# Changing a minibinder against an HD domain-containing protein

The starting design is a 71-residue helical minibinder that lays its first helix across the target, an HD domain-containing protein from a Marinimicrobia bacterium.

Target sequence: MKYLWENNKELVNQLQRESKLFHSSIHGFKHWRTVEKNGLYLSQFNGGDPLVISHFAYFHDCMRVNEHRDDGHGLRGGKYALKNKDILELNEHQLDLLYKACTGHTGGRNPSCDTIACCWDADRLDIIRVDAKPDLQWYNTDVARDMVIKNDFTPIDN

Starting binder sequence: QSVRDYSDEDVVAGMLVVRILREQGDDPSLDPRSDAFDFDRLVAVVVAETGLSRETAAFDLRIGRDVVRAQ

Co-folded model of the target and the binder:
């Protein structure tokens, strides 16, 4: 499994220059890497598009301006991804999914496809970084739901 | 209100506020599970530490308290 942070150093360097919270332990690069790892794991079981999922991990929060309530940050992240499309190697359908996944990620329910379901579940599984228990109502993939039901996150644990 | 209604962003914001308070020390008044928990006083502490409006600090502290108590 090849991670985007290893594979596209130009993107990582640009995010480091332009993302206010890049170094945040809560909404920064550490979180983005965890979301990518979680999402690629989930995609193995439902066929979600791993390229979209990997990019979602780095764009969904990249335009946050604070750690608390930040209305519209998902939309800003999605727009930023489209602005930088020339370095992403994604086709138009993949870009559309990435935009939708970012835009809806904060409060979205009933994801429209397996790719977006992986994106949102992967992000929401990292709620454990703030010592909170996942709430099953927010999860849509079978594998993520099973982890939450069993209260067993060892499949994604490092 | 049930913690089931809080989004993940709400939960993160609330738990970050709880973390800030726990970093003040081990005093029972800082513990959301303790009878000594003094909501109104701690809102002022959160405002001082974060620069959030009093309204936002109170909202986030209520969420954090509710989440911790439900777990």
């Amino acid at each position: 499994m090849k991670y985007l942070w290893e594979n596209n150093k130009e993107l990582v360097n640009q995010l480091q220059r332009e993302s206010k919270l890049f170094h945040s332990s809560i909404h920064g690069f550490k979180h983005w890497r965890t979301v990518e790892k979680n999402g690629l794991y989930l995609s193995q079981f439902n066929g979600g598009d791993p390229l979209v999922i990997s990019h979602f991990a780095y764009f969904h929060d990249c335009m946050r301006v604070n750690e608390h309530r930040d209305d519209g940050h998902g939309l800003r992240g999605g727009k930023y991804a489209l602005k930088n499309k020339d370095i992403l190697e994604l086709n138009e359908h993949q870009l559309d999914l990435l935009y939708k996944a970012c835009t809806g990620h904060t409060g979205g329910r009933n994801p429209s496809c397996d790719t977006i379901a992986c994106c949102w579940d992967a992000d929401r599984l990292d709620i454990i970084r703030v010592d909170a228990k996942p709430d099953l109502q927010w999860y849509n993939t079978d594998v993520a739901r099973d982890m939450v039901i069993k209260n067993d996150f060892t499949p994604i644990d490092n | 209100q049930s913690v089931r209604d809080y989004s993940d962003e709400d939960v993160v914001a609330g738990m970050l506020v709880v973390r800030i308070l726990r970093e003040q020390g081990d005093d029972p008044s800082l513990d959301p599970r303790s009878d000594a928990f003094d909501f109104d006083r701690l809102v002022a502490v959160v405002v001082a530490e974060t620069g959030l409006s009093r309204e936002t600090a109170a909202f986030d502290l209520r969420i954090g308290r509710d989440v911790v108590r439900a777990q």

Along that helix, the binder's Val11, Val12, Met15 and Leu16 meet a nonpolar patch formed by the target's Ile26, Ile127 and Val130. The binder's Glu9 pairs with target Arg64, its Asp10 and Asp60 with target Arg69, and its Arg19 with target Asp131.

All structures and changes in binding described here are computed, not measured. Each trial alters the parent sequence, meaning the best binder so far.

## Leucine 16 to histidine, threonine 56 to tyrosine

If the parent sequence acquires leucine 16 to histidine and threonine 56 to tyrosine, which way does binding move?

Prediction: Downward, most likely.

His16 keeps leucine's contacts with target Ile26 and Glu67 and adds His68, while Tyr56 in the third helix only grazes target Arg69. A polar ring may suit Ile26 less well than leucine does, though either change could be responsible.

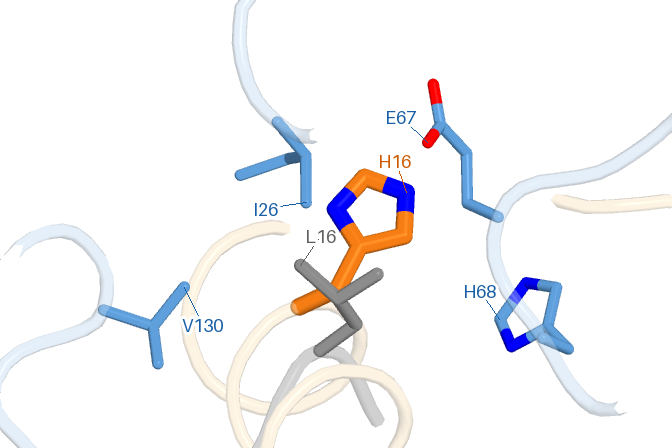
Leucine 16 to histidine near target Ile26, Glu67, His68 and Val130, with the old side chain gray, the new one orange and target residues blue. Only one of the repeated predictions is pictured each time, with dashes for its possible hydrogen bonds; the text goes by what most predictions agree on, which may be fewer bonds.

## Leucine 16 to asparagine, glutamine 71 to tryptophan

What would you expect from leucine 16 to asparagine with glutamine 71 to tryptophan?

Prediction: Probably much weaker binding.

The variant has no reliable modelled placement. In the parent, Leu16 rests against target Ile26, and the terminal Gln71 hydrogen-bonds to the backbone of target Asp131 and Lys133. Both interactions are plausibly disturbed.

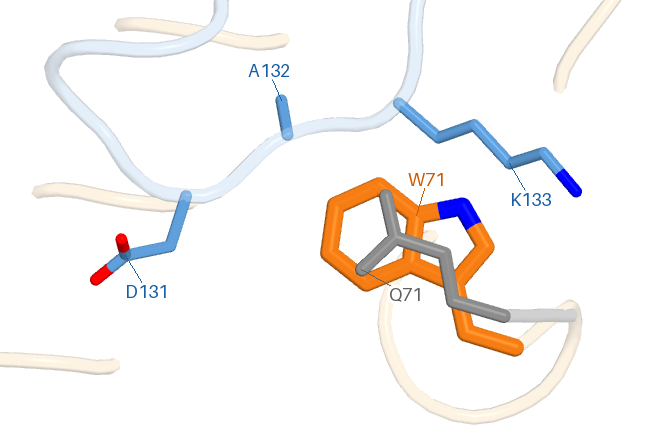
Glutamine 71 to tryptophan, with target Asp131, Ala132 and Lys133.

## Aspartate 8 to methionine, glutamine 71 to arginine

Is binding impaired by aspartate 8 to methionine with glutamine 71 to arginine?

Prediction: Yes, it is likely impaired.

Met8, early in the first helix, retains target Arg124 and Ile127 and also reaches Trp138 and Tyr139. Arg71 keeps the bond to target Asp131 but loses Ala132 and Lys133. That loss may outweigh methionine's extra packing.

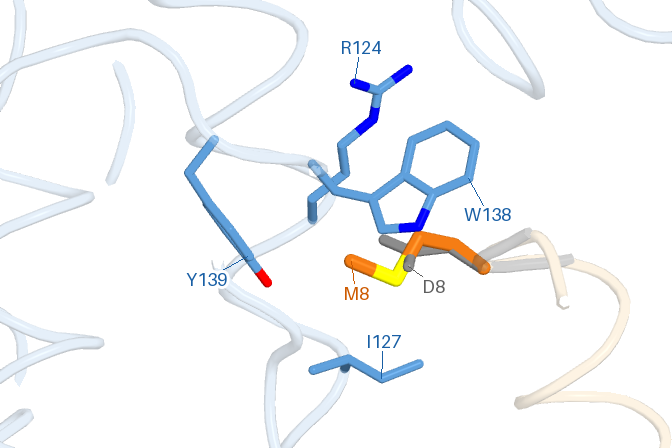
Aspartate 8 to methionine, with target Arg124, Ile127, Trp138 and Tyr139.

## Methionine 15 to lysine

Suppose the parent takes on methionine 15 to lysine: where does binding go?

Prediction: Sharply downward, most likely.

Lys15 still lies against target Val130 and adds a hydrogen bond to the Asp131 backbone, but the binder's Gln71 lets go of target Lys133. Bringing a charge onto a nonpolar patch probably costs more than the new bond repays.

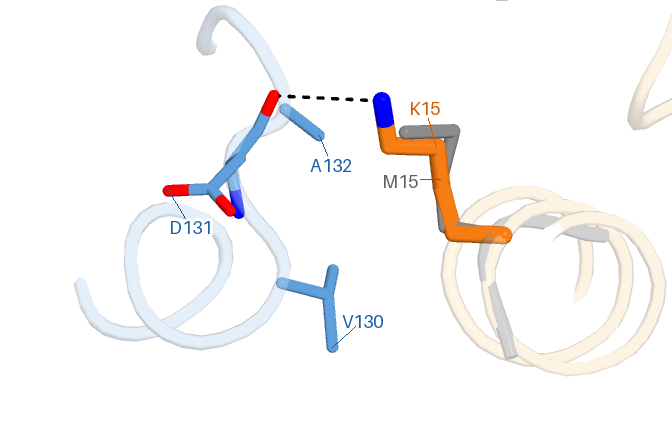
Methionine 15 to lysine, with target Val130, Asp131 and Ala132.

## Glutamine 71 to tryptophan

What would you expect glutamine 71 to tryptophan to do alone?

Prediction: Probably weaken binding.

Tryptophan still touches target Ala132 and Lys133, but both backbone hydrogen bonds disappear, suggesting that bulk cannot replace glutamine's amide. The decline is smaller than in the pairing with Asn16, which implicates asparagine in that earlier result.

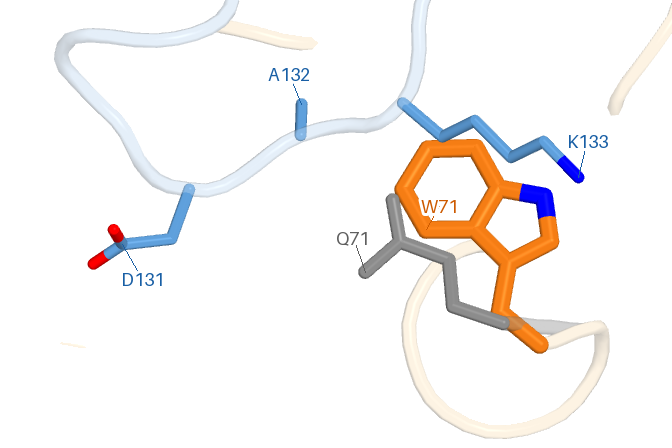
Glutamine 71 to tryptophan, beside target Asp131, Ala132 and Lys133.

## Valine 12 to lysine, threonine 50 to glutamine

Does binding suffer from valine 12 to lysine with threonine 50 to glutamine?

Prediction: Yes, it is expected to suffer.

Lys12 trades packing on target Val130 for a hydrogen bond to His27, and brings its positive charge close to target Arg64 and Arg129. Position 50, in the second helix, only brushes target His68 either way. Lost packing and repulsion make lysine the likelier cause.

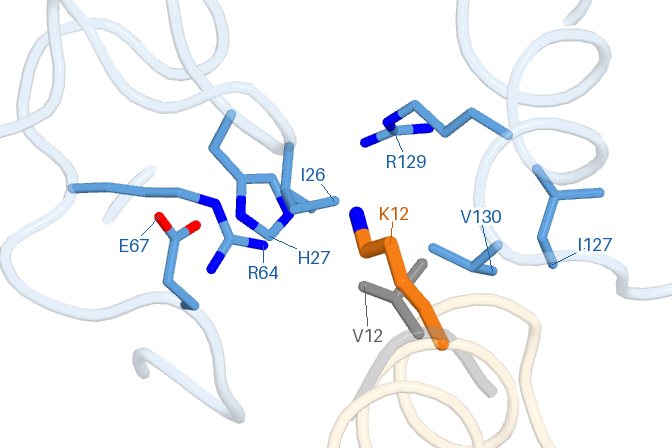
Valine 12 to lysine, with target residues including His27, Arg64, Arg129 and Val130.

## Aspartate 60 to histidine, glutamine 71 to lysine

Given aspartate 60 to histidine and glutamine 71 to lysine, which direction does binding take?

Prediction: Downward, in all likelihood.

His60, in the third helix, touches target His68 and Arg69 and bonds to the latter's backbone, but gives up the salt bridge. Lys71, like arginine before it, holds only target Asp131. Either loss could explain the decline.

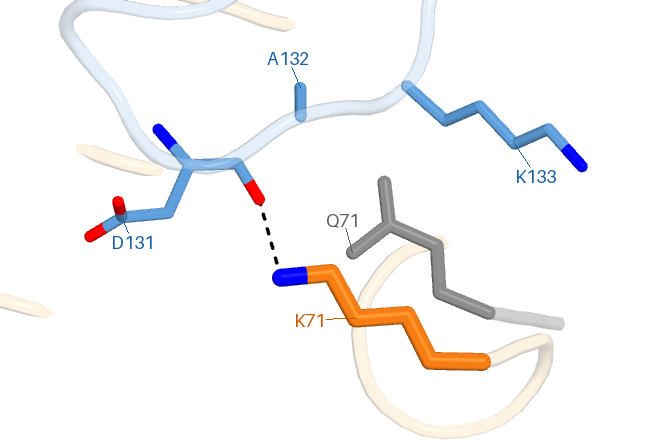
Glutamine 71 to lysine, with target Asp131, Ala132 and Lys133.

## Arginine 4 to lysine

What, if anything, should arginine 4 to lysine do to binding?

Prediction: Probably nothing.

This residue in the opening loop makes a backbone hydrogen bond to target Gln137 before and after. Swapping one long, positive side chain for another apparently matters little to such a contact. The parent keeps arginine.

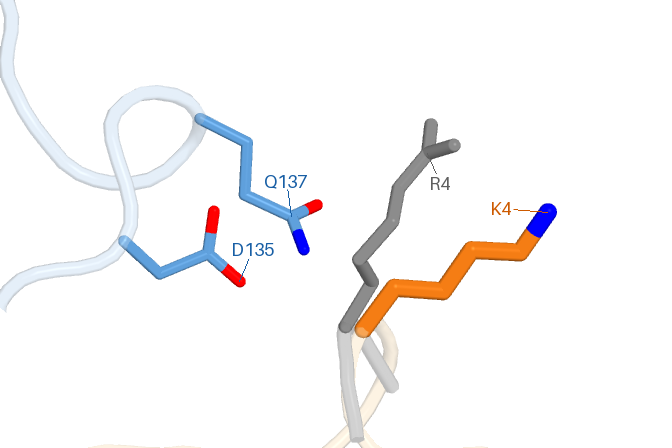
Arginine 4 to lysine, with target Asp135 and Gln137.

## Serine 7 to valine, arginine 19 to asparagine

Is binding harmed by serine 7 to valine with arginine 19 to asparagine?

Prediction: Yes, probably severely.

No dependable bound arrangement emerges. In the parent, Ser7 sits against target Trp138 just before the first helix, and Arg19 bonds to the target's Arg129 backbone and Asp131 side chain. Asparagine lacks arginine's reach and charge, and valine lacks serine's hydroxyl, but their effects cannot be separated.

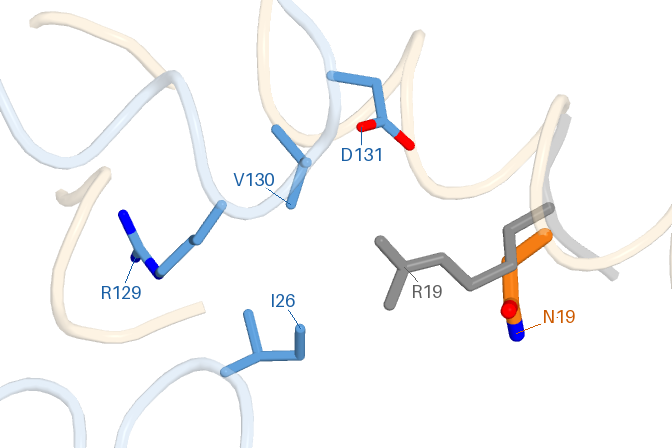
Arginine 19 to asparagine, laid onto the parent's pose, with target Ile26, Arg129, Val130 and Asp131.

## Aspartate 5 to asparagine

If the parent acquires aspartate 5 to asparagine, which way does binding move?

Prediction: Probably nowhere; it stays flat.

Asp5 scarcely reaches target Gln137, whereas Asn5 hydrogen-bonds to both Gln137 and Arg109. Bonds from a loop at the interface's edge may merely replace bonds to water. The change is not kept.

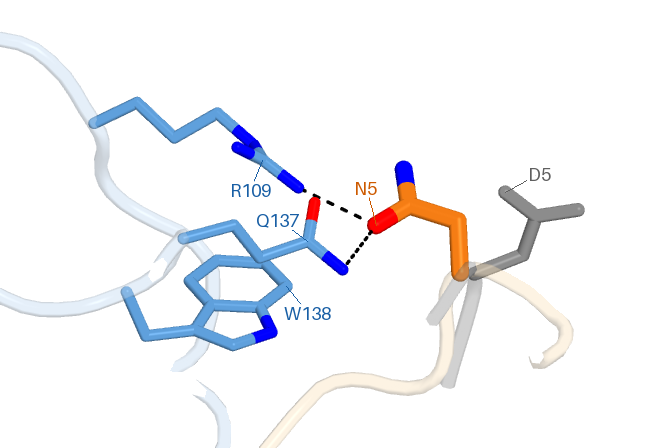
Aspartate 5 to asparagine, with target Arg109, Gln137 and Trp138.

## Aspartate 10 to glutamate

What effect would you expect from aspartate 10 to glutamate?

Prediction: Probably none.

The longer side chain loses the salt bridge to target Arg69 and finds no steady partner. That bridge seems dispensable, perhaps because the binder's Asp60 pairs with the same arginine. The parent retains aspartate.

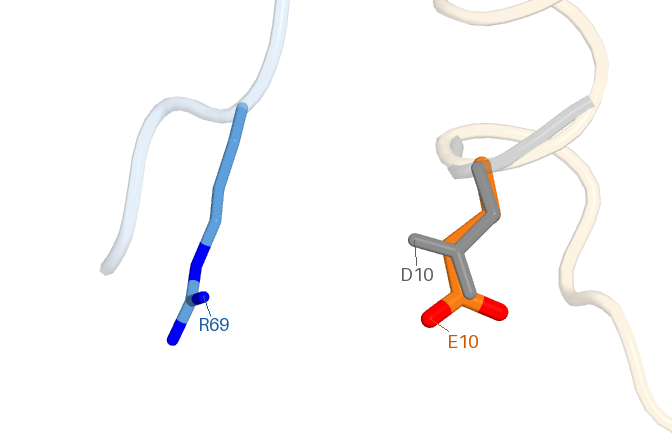
Aspartate 10 to glutamate, with target Arg69.

## Leucine 52 to glutamine, phenylalanine 59 to isoleucine

Is binding impaired by leucine 52 to glutamine with phenylalanine 59 to isoleucine?

Prediction: No, it is likely preserved.

Gln52, in the loop before the third helix, rests on target His68 as leucine does. Ile59 largely withdraws from target Arg69, where phenylalanine packs. These contacts appear forgiving, but neither change is carried forward.

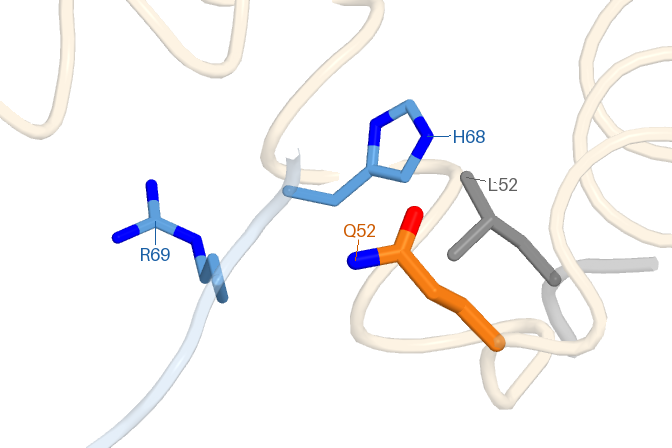
Leucine 52 to glutamine, with target His68 and Arg69.

## Alanine 13 to asparagine, valine 46 to isoleucine

Suppose the parent takes on alanine 13 to asparagine and valine 46 to isoleucine: where does binding go?

Prediction: Upward, most likely.

Ala13 touches target His68, whereas Asn13 lies against Arg69 and hydrogen-bonds to its backbone. The binder's Leu16 shifts from target Glu67 to Val130, and its Thr50 and Thr56 settle against target His68 and Arg69 respectively. The new bond is an attractive explanation, yet Ile46, with no steady target contact, could help from within the second helix. Both changes enter the parent sequence.

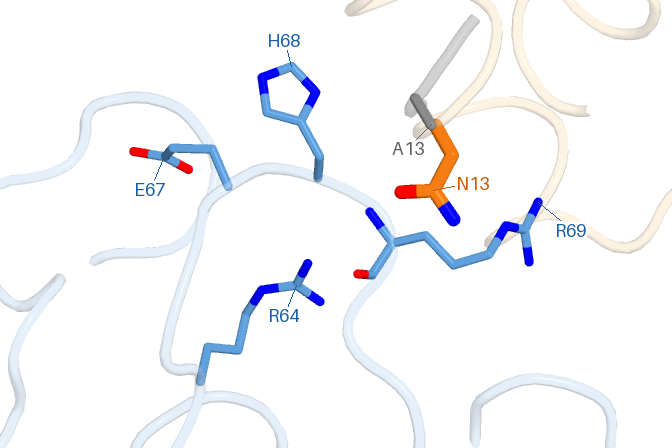
Alanine 13 to asparagine, with target Arg64, Glu67, His68 and Arg69.

## Aspartate 60 to glutamine

What would you expect aspartate 60 to glutamine to do?

Prediction: Probably weaken binding greatly.

Gln60 bonds to target His68 and the Arg69 backbone, but the salt bridge is gone. The binder's Asp10 and Asn13 also lose hold of that arginine. Asp60's charge seems to organize this whole cluster, consistent with the earlier histidine variant.

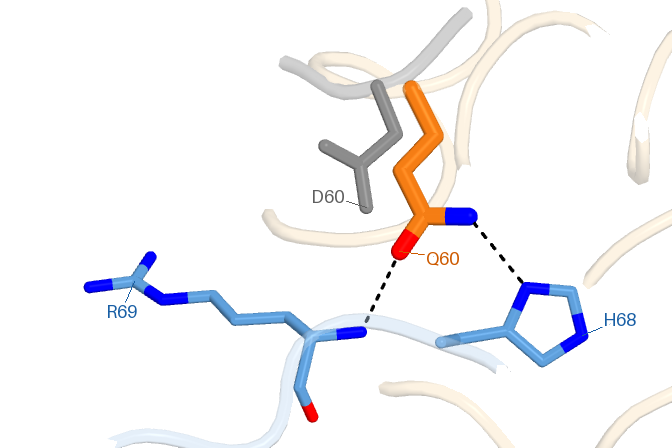
Aspartate 60 to glutamine, with target His68 and Arg69.

## Aspartate 8 to proline

Is binding impaired by aspartate 8 to proline?

Prediction: Not at all; it is likely enhanced.

Pro8 keeps target Arg124 and exchanges Ile127 for Trp138. Proline fits well at the start of a helix, and its rigid ring suits an aromatic neighbor. Met8 also reaches Trp138, but its accompanying change prevents a fair comparison. Proline joins the parent sequence.

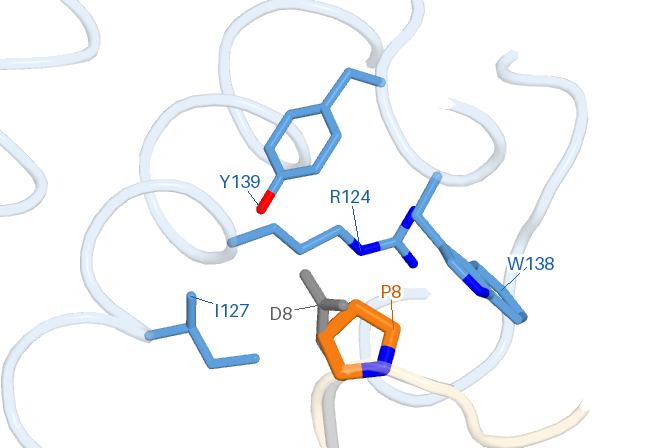
Aspartate 8 to proline, with target Arg124, Ile127, Trp138 and Tyr139.

## Glutamate 49 to arginine, phenylalanine 59 to arginine

Given glutamate 49 to arginine and phenylalanine 59 to arginine, which direction does binding take?

Prediction: Probably neither; it stays level.

Position 49, in the second helix, has no steady target partner either way. Arg59 packs against target Arg69 despite their like charges, which the nearby binder aspartates may offset. The parent is unchanged.

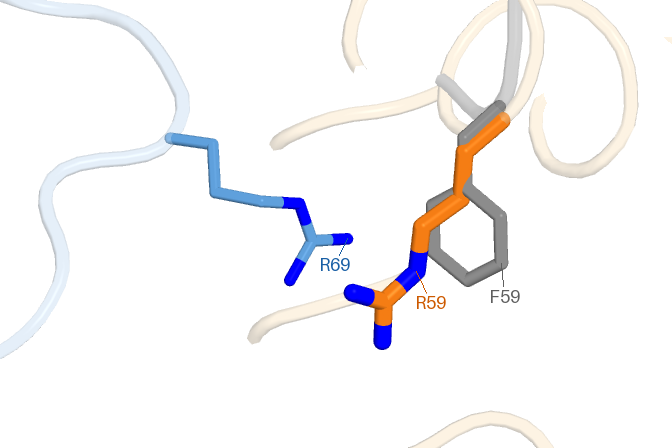
Phenylalanine 59 to arginine, with target Arg69.

## Leucine 16 to methionine, isoleucine 20 to valine

What should leucine 16 to methionine with isoleucine 20 to valine do to binding?

Prediction: Probably nothing.

Met16 keeps target Ile26 but loses Val130, and the shorter Val20 hardly reaches target His68. The binder's Arg19 trades its salt bridge with target Asp131 for packing on Ile26. Staying nonpolar at position 16 may be what matters. Neither change is kept.

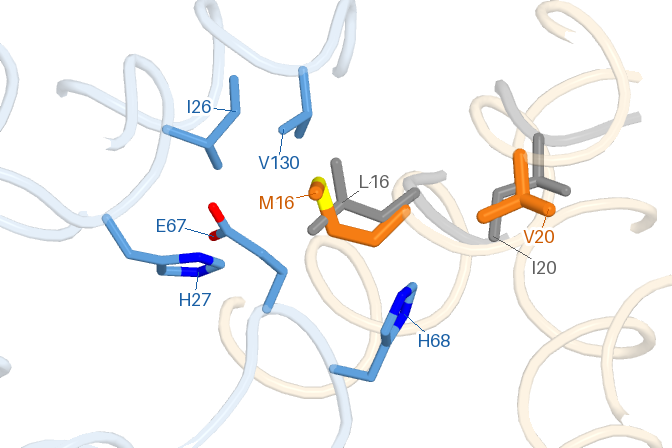
Leucine 16 to methionine and isoleucine 20 to valine, with target Ile26, His27, Glu67, His68 and Val130.

## What this target wants from a binder

The best design carries aspartate 8 to proline, alanine 13 to asparagine and valine 46 to isoleucine. It is predicted to bind far better than the start, with a confidently modelled interface.

Final binder sequence: QSVRDYSPEDVVNGMLVVRILREQGDDPSLDPRSDAFDFDRLVAVIVAETGLSRETAAFDLRIGRDVVRAQ

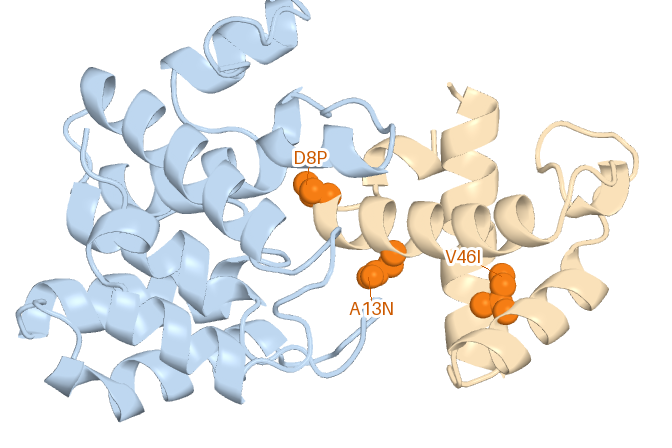
The final complex, with the target pale blue, the binder pale orange and side chains that differ from the start as orange spheres.

The predictions favor a first helix with nonpolar side chains at 11, 12, 15 and 16 against target Ile127, Val130 and Ile26, and proline at 8 against target Trp138. Around target Arg69, they favor aspartate at binder position 60 and asparagine at 13, the latter tested only alongside Ile46. Binder Glu9 and Arg19 supply salt bridges to target Arg64 and Asp131, though neither is tested alone. Glutamine remains preferred at 71, although its contacts are not steady in the final model.

Binder positions 4, 5, 10, 49, 52 and 59 tolerate the changes tried. The predictions argue against charged or polar side chains on the nonpolar patch, positive charge near target Arg64 and Arg129, and trading Asp60's salt bridge for neutral hydrogen bonds.